Scientist: This site mixes exposed hydrocarbon with acidic and basic side chains, so a binder has to cover greasy surface while accommodating the charges beside it. The target is an IrrE N-terminal-like domain-containing protein from unclassified Candidatus Saccharibacteria, and the design is a 65-residue minibinder.

Target sequence: MQNNDSQNLLSRLKQQFPSLEFRQDELFFWSPSEHTVHFAGLGTATDKKQLIHEVGHALCGHRDYNRDIDLLKREREAWEKAKDLAGSFDITISTDFIEEALESYRDWLHQRSLCPTCSQVGIQETEHTYKCLLCSSQWRVNDARRCGLKRYKLTT

Starting binder: MSYAEKEKMRKKIRKLREYARRSKNPSFKRYLEEIAEEAEEQLESNKIKPELIETVNYLVELFEF

Predicted starting complex, target first:
Amino acid sequence: MQNNDSQNLLSRLKQQFPSLEFRQDELFFWSPSEHTVHFAGLGTATDKKQLIHEVGHALCGHRDYNRDIDLLKREREAWEKAKDLAGSFDITISTDFIEEALESYRDWLHQRSLCPTCSQVGIQETEHTYKCLLCSSQWRVNDARRCGLKRYKLTT
Amino acid sequence: MSYAEKEKMRKKIRKLREYARRSKNPSFKRYLEEIAEEAEEQLESNKIKPELIETVNYLVELFEF
């Protein structure tokens, strides 16, 4: 029964969005260059919501970004699109669910912005560089949005 | 920056402080408060950086959905 429901969702999404490719992978993500929605699984209610979320990115036309805060904005936009879409597939994505999903991105943004010298908040100046608002120290950040944080002090 | 542009930015900074007061996440609350504090300081000394303006604008947009 659940396996049939999972295949039914995927088949219905493919029918409704024939220009999107769908590919099973190790992680859930939208690839604009491949025009492909990647999904790690279909077996749980959370998997189904996450799949619809990635379709949300596709429907929003999300592509490259240069600022960490733009990622948070895009994640919210994709969840709101997914919430609107999910009703057509008899799936409910609540506001509480969306806020919980966004919480890790909020924590991630704050942690990347903390000055390694004085612990005050910094601001992103380039794709990979932050500068402290208080002491003007600079640091680089890796592009590992879903991996462990790495930050590298820059010579002052 | 014109008086009108500064007043528009002051309103946005006040919104950030309101969102921070409502936040249940201590980490993000601190983030919003520090951004608002620095934005106000730079705005009132007429030296607000474009990157900080952009950040304030993006944060306000997050809470206006």
């Amino acid at each position: 029964m659940q396996n049939n429901d999972s295949q039914n969702l995927l088949s219905r999404l493919k029918q409704q969005f024939p220009s999107l490719e769908f590919r099973q992978d190790e992680l859930f993500f939208w690839s604009p260059s491949e025009h492909t929605v990647h999904f790690a699984g279909l077996g749980t209610a959370t998997d189904k919501k996450q799949l619809i979320h990635e379709v949300g990115h596709a429907l929003c036309g999300h592509r490259d970004y240069n600022r960490d805060i733009d990622l948070l904005k895009r994640e919210r936009e994709a969840w709101e699109k997914a919430k609107d879409l999910a009703g057509s597939f008899d799936i409910t994505i609540s506001t509480d669910f969306i806020e919980e999903a966004l919480e890790s991105y909020r924590d991630w943004l704050h942690q990347r912005s903390l000055c390694p010298t004085c612990s005050q908040v910094g601001i992103q100046e380039t794709e990979h560089t932050y500068k402290c608002l208080l002491c003007s120290s600079q640091w680089r950040v890796n592009d590992a949005r879903r991996c462990g944080l790495k930050r590298y002090k820059l010579t002052t | 920056m014109s008086y009108a542009e500064k007043e528009k930015m002051r309103k946005k900074i006040r919104k950030l402080r309101e969102y921070a007061r409502r936040s249940k996440n201590p980490s993000f609350k601190r983030y919003l408060e520090e951004i608002a504090e620095e934005a106000e300081e730079q705005l009132e000394s007429n030296k607000i950086k474009p990157e900080l303006i952009e950040t304030v604008n993006y944060l306000v947009e997050l809470f206006e959905f």

Colleague: All the structures and binding effects here come from computation rather than measurement. The binder faces the target mainly with its second and third helices. Residues we number up to 65 are the binder's, and higher numbers are the target's.

Scientist: Assume L62I is introduced. Is binding predicted to drop?

Colleague: No, it's predicted to rise, and this variant becomes the current lead. In helix 3, L62 rests against target L72 and K73, with a backbone hydrogen bond to R76. Isoleucine keeps all that and also reaches I69, so its branching probably fits this patch better.

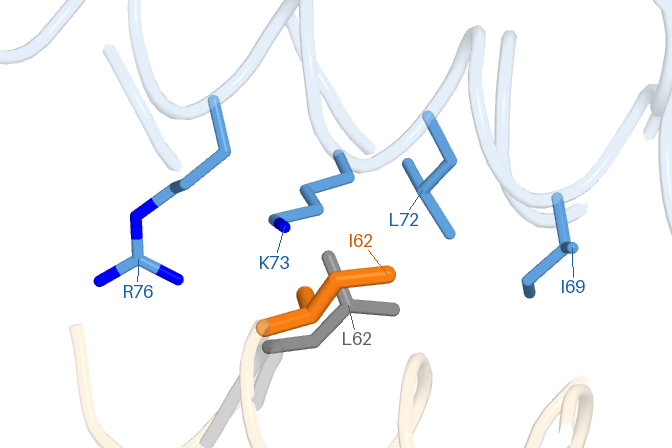
L62I is shown with target I69, L72, K73 and R76, with the old side chain gray, the new one orange and target residues blue. Here and below, any dashes link polar atoms that lie close in one sampled model; only those that persist from model to model count as bonds in the text.

Scientist: Is the F28Q/L59M variant worse at binding than the current lead?

Colleague: Yes, it's predicted to be far worse. F28 in helix 2 lies against target L72 and R106, and L59 in helix 3 against I69. The variant cannot be placed reliably. Trading a nonpolar ring for an amide is a plausible cause, but the replacements aren't separated.

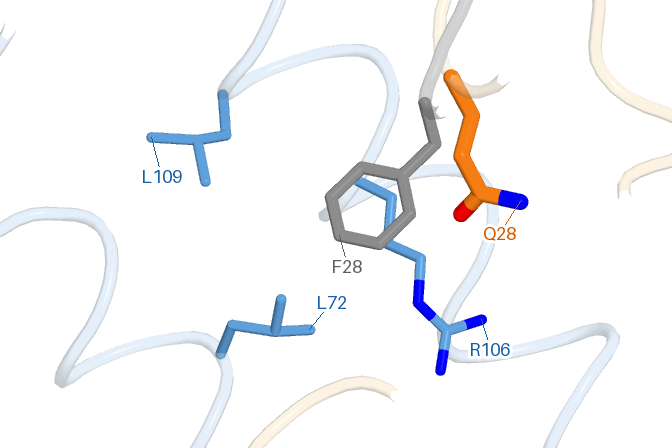
F28Q is shown with target L72, R106 and L109.

Scientist: If F65R were the only difference from the current lead, would binding remain the same?

Colleague: No, it's expected to decrease. The terminal F65 leans on target R76, E77 and E80. Arginine might seem suited to those glutamates, but it would also bring positive charge near R76. With no dependable bound structure, that explanation is tentative.

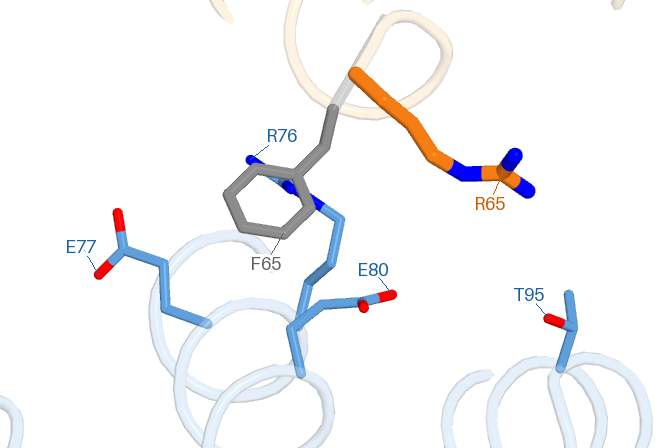
F65R is shown with target R76, E77 and E80.

Scientist: Is Y58T/F65L a gain-of-affinity pair?

Colleague: Yes, predicted affinity improves greatly, and both replacements carry forward. Y58 in helix 3 spans target I69, D70 and K73, while the smaller threonine keeps I69 and hydrogen-bonds to R67. L65 retains R76 and E77 but leaves E80. The gain comes despite losing binder R30's hydrogen bond to the S119 backbone and E54's salt bridge with R67. Neither replacement can take sole credit.

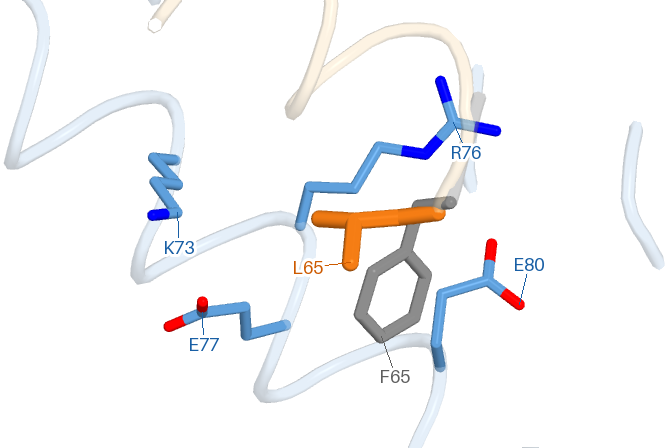
F65L is shown with target K73, R76, E77 and E80.

Scientist: Quick sanity check on L65M: gain, loss, or wash?

Colleague: A predicted wash, so leucine stays. Methionine keeps target R76 and E77 and extends to E80. An extra touch from a flexible chain end apparently adds little.

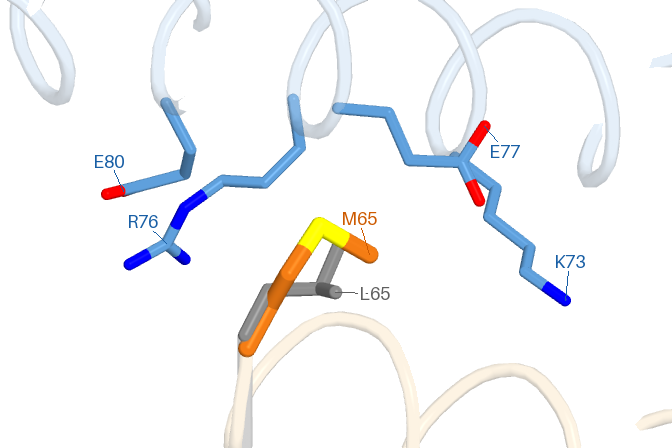
L65M is shown with target K73, R76, E77 and E80.

Scientist: Assume S27N/L59Y is introduced. Is binding predicted to drop?

Colleague: No, it's predicted to stay level, and the lead is unchanged. In helix 2, asparagine still touches target H110 but loses serine's hydrogen bonds to it. Tyrosine at 59 meets I69 as leucine does. Binder L65 gains a backbone hydrogen bond to R76 while F28 leaves L72, so the changes may offset each other.

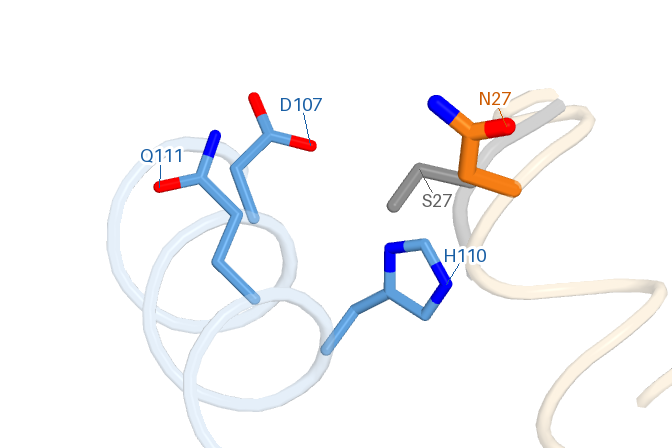
S27N is shown with target D107, H110 and Q111.

Scientist: Is the E51D variant worse at binding than the current lead?

Colleague: No, they're comparable in the predictions, and E51 stays. This helix 3 residue only grazes target I123, and aspartate only skims I123, Q124 and E125. Shortening such a peripheral side chain without altering its charge seems to matter little.

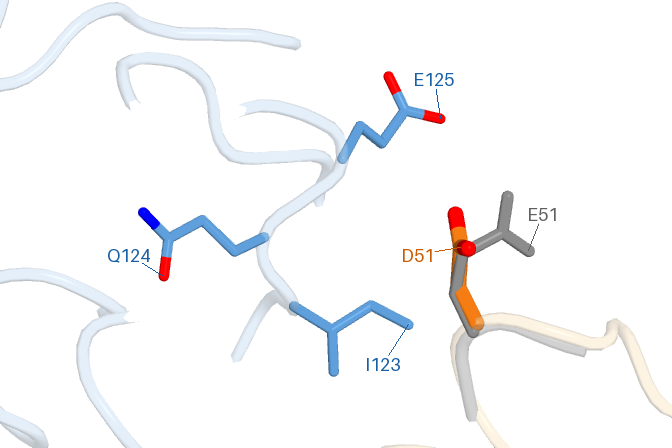
E51D is shown with target I123, Q124 and E125.

Scientist: If E38Q/E61M were the only difference, would binding remain the same?

Colleague: Yes, about the same as modelled, so neither is kept. Position 38 in helix 2 touches target L133 either way. In helix 3, methionine replaces E61's salt bridge to K73 with packing against that lysine. Binder T58 also reaches K73 and L65 gains a backbone hydrogen bond to R76, while S27 loses its packing against H110. The salt bridge looks replaceable.

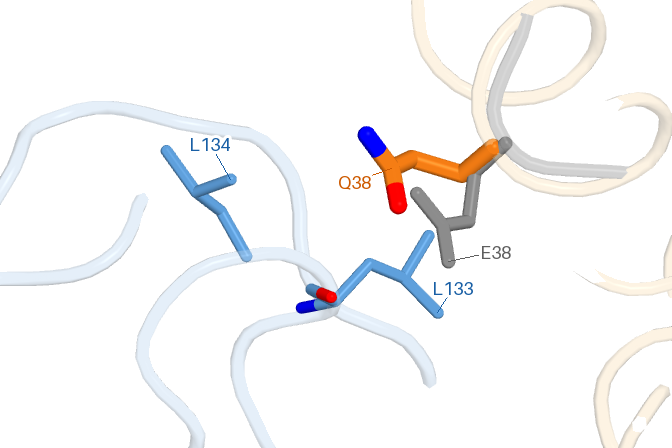
E38Q is shown with target L133 and L134.

Scientist: Does T55Y/I62Q bring a gain in affinity?

Colleague: No, it sharply reduces predicted affinity. Tyrosine in helix 3 settles against target I69 and I123, which T55 hardly reaches. Q62 keeps L72 and K73 and adds a backbone hydrogen bond to R76, and binder E54 regains its R67 salt bridge. However, N25, F28 and L59 lose packing against E103, L72 and I69 respectively. The added bulk may displace neighbours, or the amide may suit the greasy patch poorly.

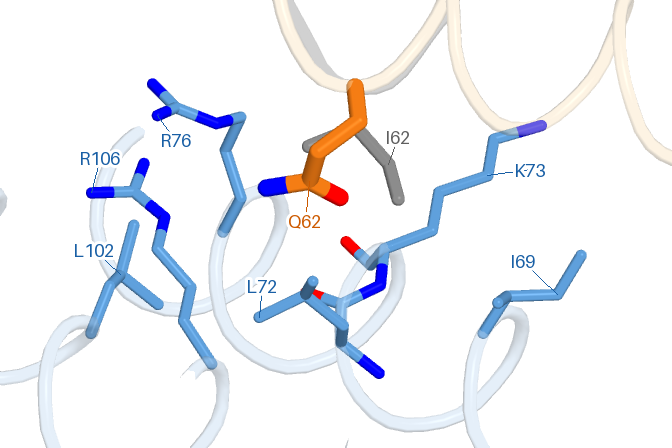
I62Q is shown with target I69, L72, K73 and R76.

Scientist: Quick check on F28L/Y31N/L65I: gain, loss, or wash?

Colleague: A large predicted loss, with no trustworthy bound arrangement. In the lead, Y31 in helix 2 covers target L109, H110, S113 and V121, F28 meets L72 and R106, and L65 meets R76 and E77. Removing both rings probably strips out central packing, though L65I could contribute.

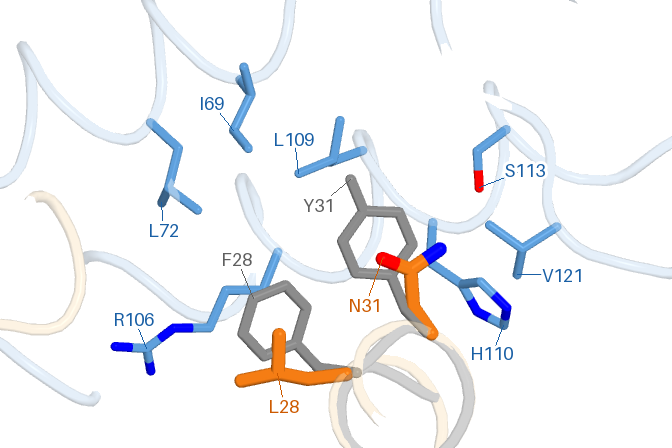
Y31N and F28L are laid onto the earlier design's pose, with target L72, R106, L109, H110, S113 and V121.

Scientist: Suppose N25Q is introduced. Is binding predicted to drop?

Colleague: No, it's predicted to hold level, so the lead stands. In the loop before helix 2, N25 hydrogen-bonds to target E103 and D107. The longer glutamine bonds to R106 and the E103 backbone instead. Binder S27 switches its hydrogen bonding from H110 to D107, and T58 picks up K73. It looks like an even exchange of polar partners.

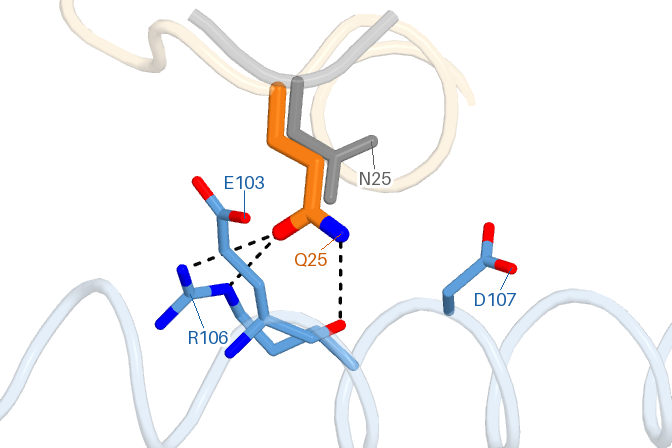
N25Q is shown with target E103, R106 and D107.

Scientist: Is the E34D/L65M variant worse at binding than the current lead?

Colleague: No, computed binding is comparable, and neither is adopted. Aspartate in helix 2 still touches target V121 but loses E34's hydrogen bond to its backbone, presumably for lack of reach. M65 again adds E80. Binder R30 recovers its bond to the S119 backbone, while S27 loses packing against H110.

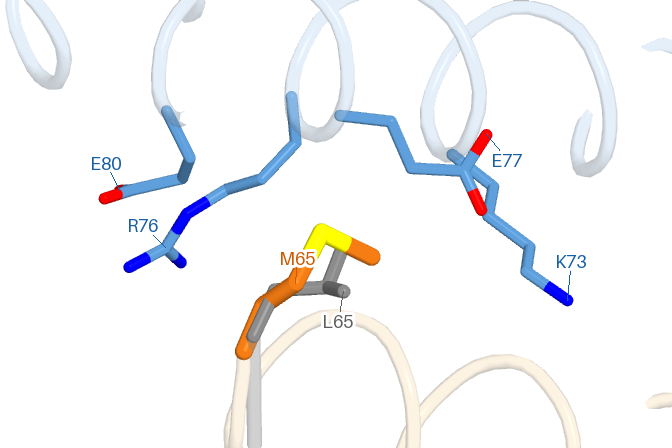
L65M is shown beside target K73, R76, E77 and E80.

Scientist: If Y31W/E34R were the only difference, would binding remain the same?

Colleague: Yes, it's expected to stay about the same, leaving the lead in place. Tryptophan keeps target L109, S113 and V121, giving up H110 but hydrogen-bonding to S113. R34 touches V121 without the backbone bond. Binder S27 loses its H110 hydrogen bonds and I35 leaves V121, while E54 gains a backbone bond to R67. Another large aromatic seems able to do tyrosine's job.

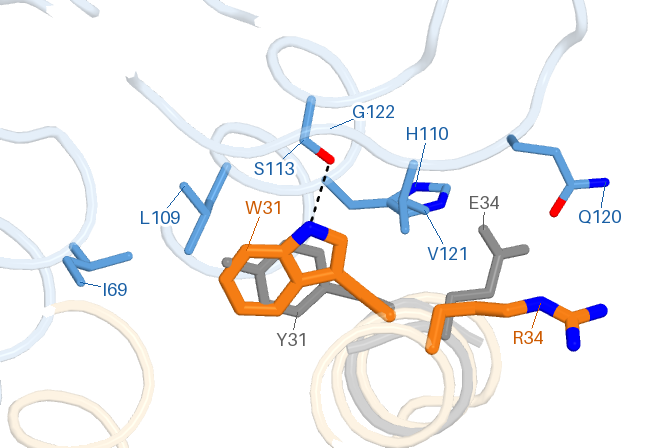
Y31W and E34R are shown with target L109, H110, S113 and V121.

Scientist: Is N25K/Y31K/L59Y a gain-of-affinity combination?

Colleague: No, predicted affinity falls steeply, and the binder's placement is uncertain. The replacements alter N25's partnership with target E103 and D107, Y31's cover over L109 and V121, and L59's contact with I69. Since Y59 is tolerated alongside S27N, suspicion falls on the lysines, especially a charge replacing the ring at 31.

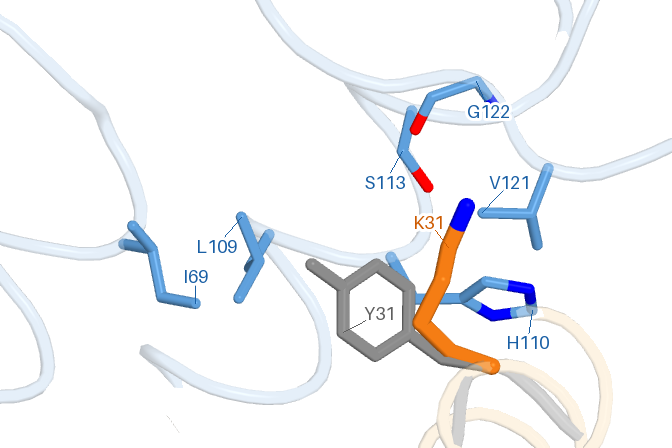
Y31K is laid onto the earlier design's pose, with target L109, H110, S113 and V121.

Scientist: Sanity check on N25Q/Q42F/K49V: gain, loss, or wash?

Colleague: A predicted gain, and all three enter the current lead. Q42 in helix 2 and K49 in the following loop have no stable target contact, whereas phenylalanine and valine both meet L133. Q25 hydrogen-bonds to R106, D107 and the E103 backbone. Binder E38 leaves L133, and Y31 leaves S113. Because N25Q alone is neutral, nonpolar cover for L133 is the likelier cause, though the replacements may cooperate.

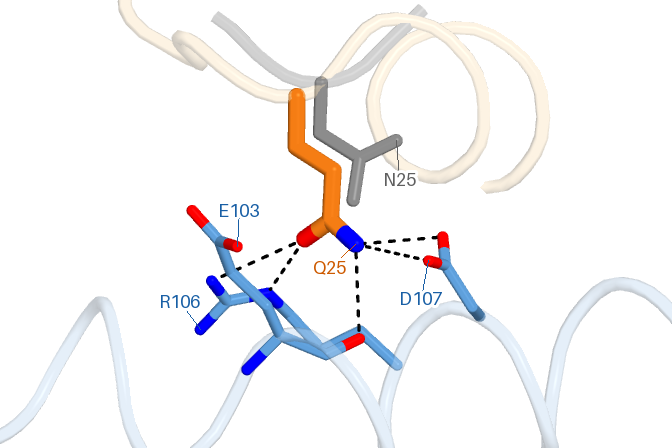
N25Q is shown beside target E103, R106 and D107.

Scientist: Assume Y31M/I62S is introduced. Is binding predicted to drop?

Colleague: Yes, it's predicted to drop a long way. Methionine keeps tyrosine's partners, target L109, H110 and V121, but serine loses I69 and L72, retaining only K73. Binder S27 and R30 lose interactions with H110, E38 replaces F42 against L133, and E34 reaches Q120. Uncovering I69 and L72 is a likely cost, although losing the ring may matter too.

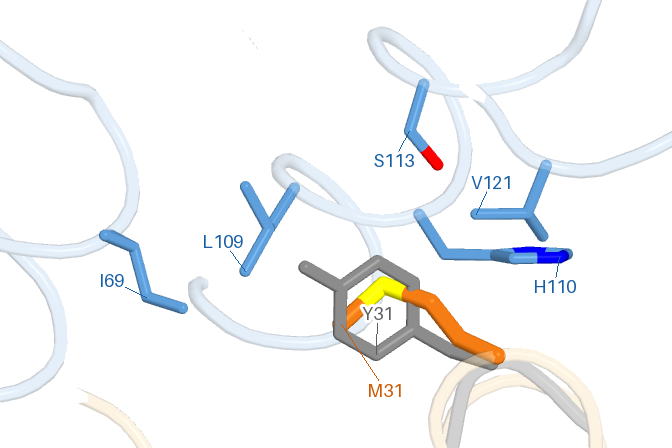
Y31M is shown with target L109, H110, S113 and V121.

Scientist: Is the F28W variant worse at binding than the current lead?

Colleague: No, they're predicted to be comparable, and F28 stays. Tryptophan preserves the contacts with target L72 and R106 and adds L109. There seems to be room for a larger ring, but no clear reward.

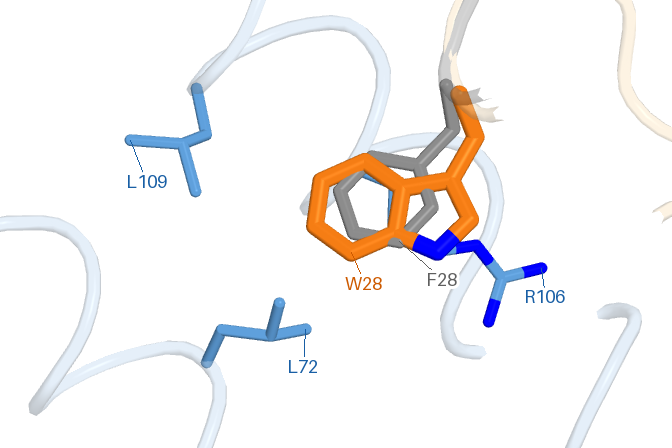
F28W is shown with target L72, R106 and L109.

Scientist: Which design comes out best overall?

Colleague: The one carrying N25Q/Q42F/K49V/Y58T/L62I/F65L. It is predicted to bind far better than the start, with a confidently modelled interface.

Final binder: MSYAEKEKMRKKIRKLREYARRSKQPSFKRYLEEIAEEAEEFLESNKIVPELIETVNTLVEIFEL

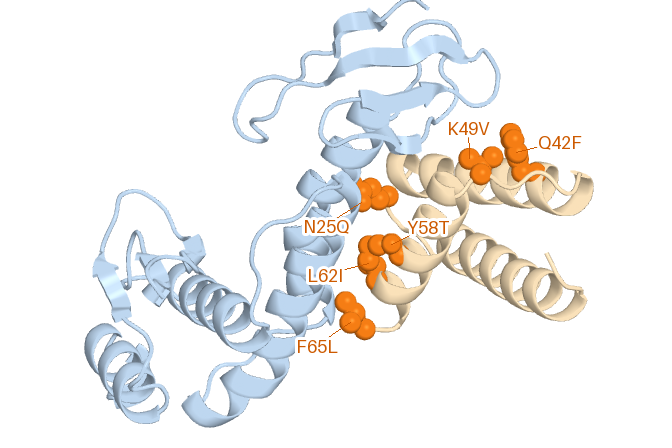
The whole final complex is shown with the target pale blue, the binder pale orange and side chains that differ from the start as orange spheres.

Scientist: So what does this target want from a binder?

Colleague: The predictions favor aromatics at binder positions 28 and 31, over target L72, R106, L109 and V121, and isoleucine at 62 against I69, L72 and K73. That isoleucine is the only gain traced to a single replacement. They also favor a small threonine at 58 near R67 together with leucine at 65, where methionine serves too, and nonpolar side chains at 42 and 49 around L133. An amide at 25 suits the polar patch around E103 and D107, while the polar contacts at 27, 34 and 61 appear negotiable.

They argue against arginine at 65, and against combinations that remove the ring at 28 or 31 or make 62 polar, although those combinations leave each replacement's share of the loss uncertain.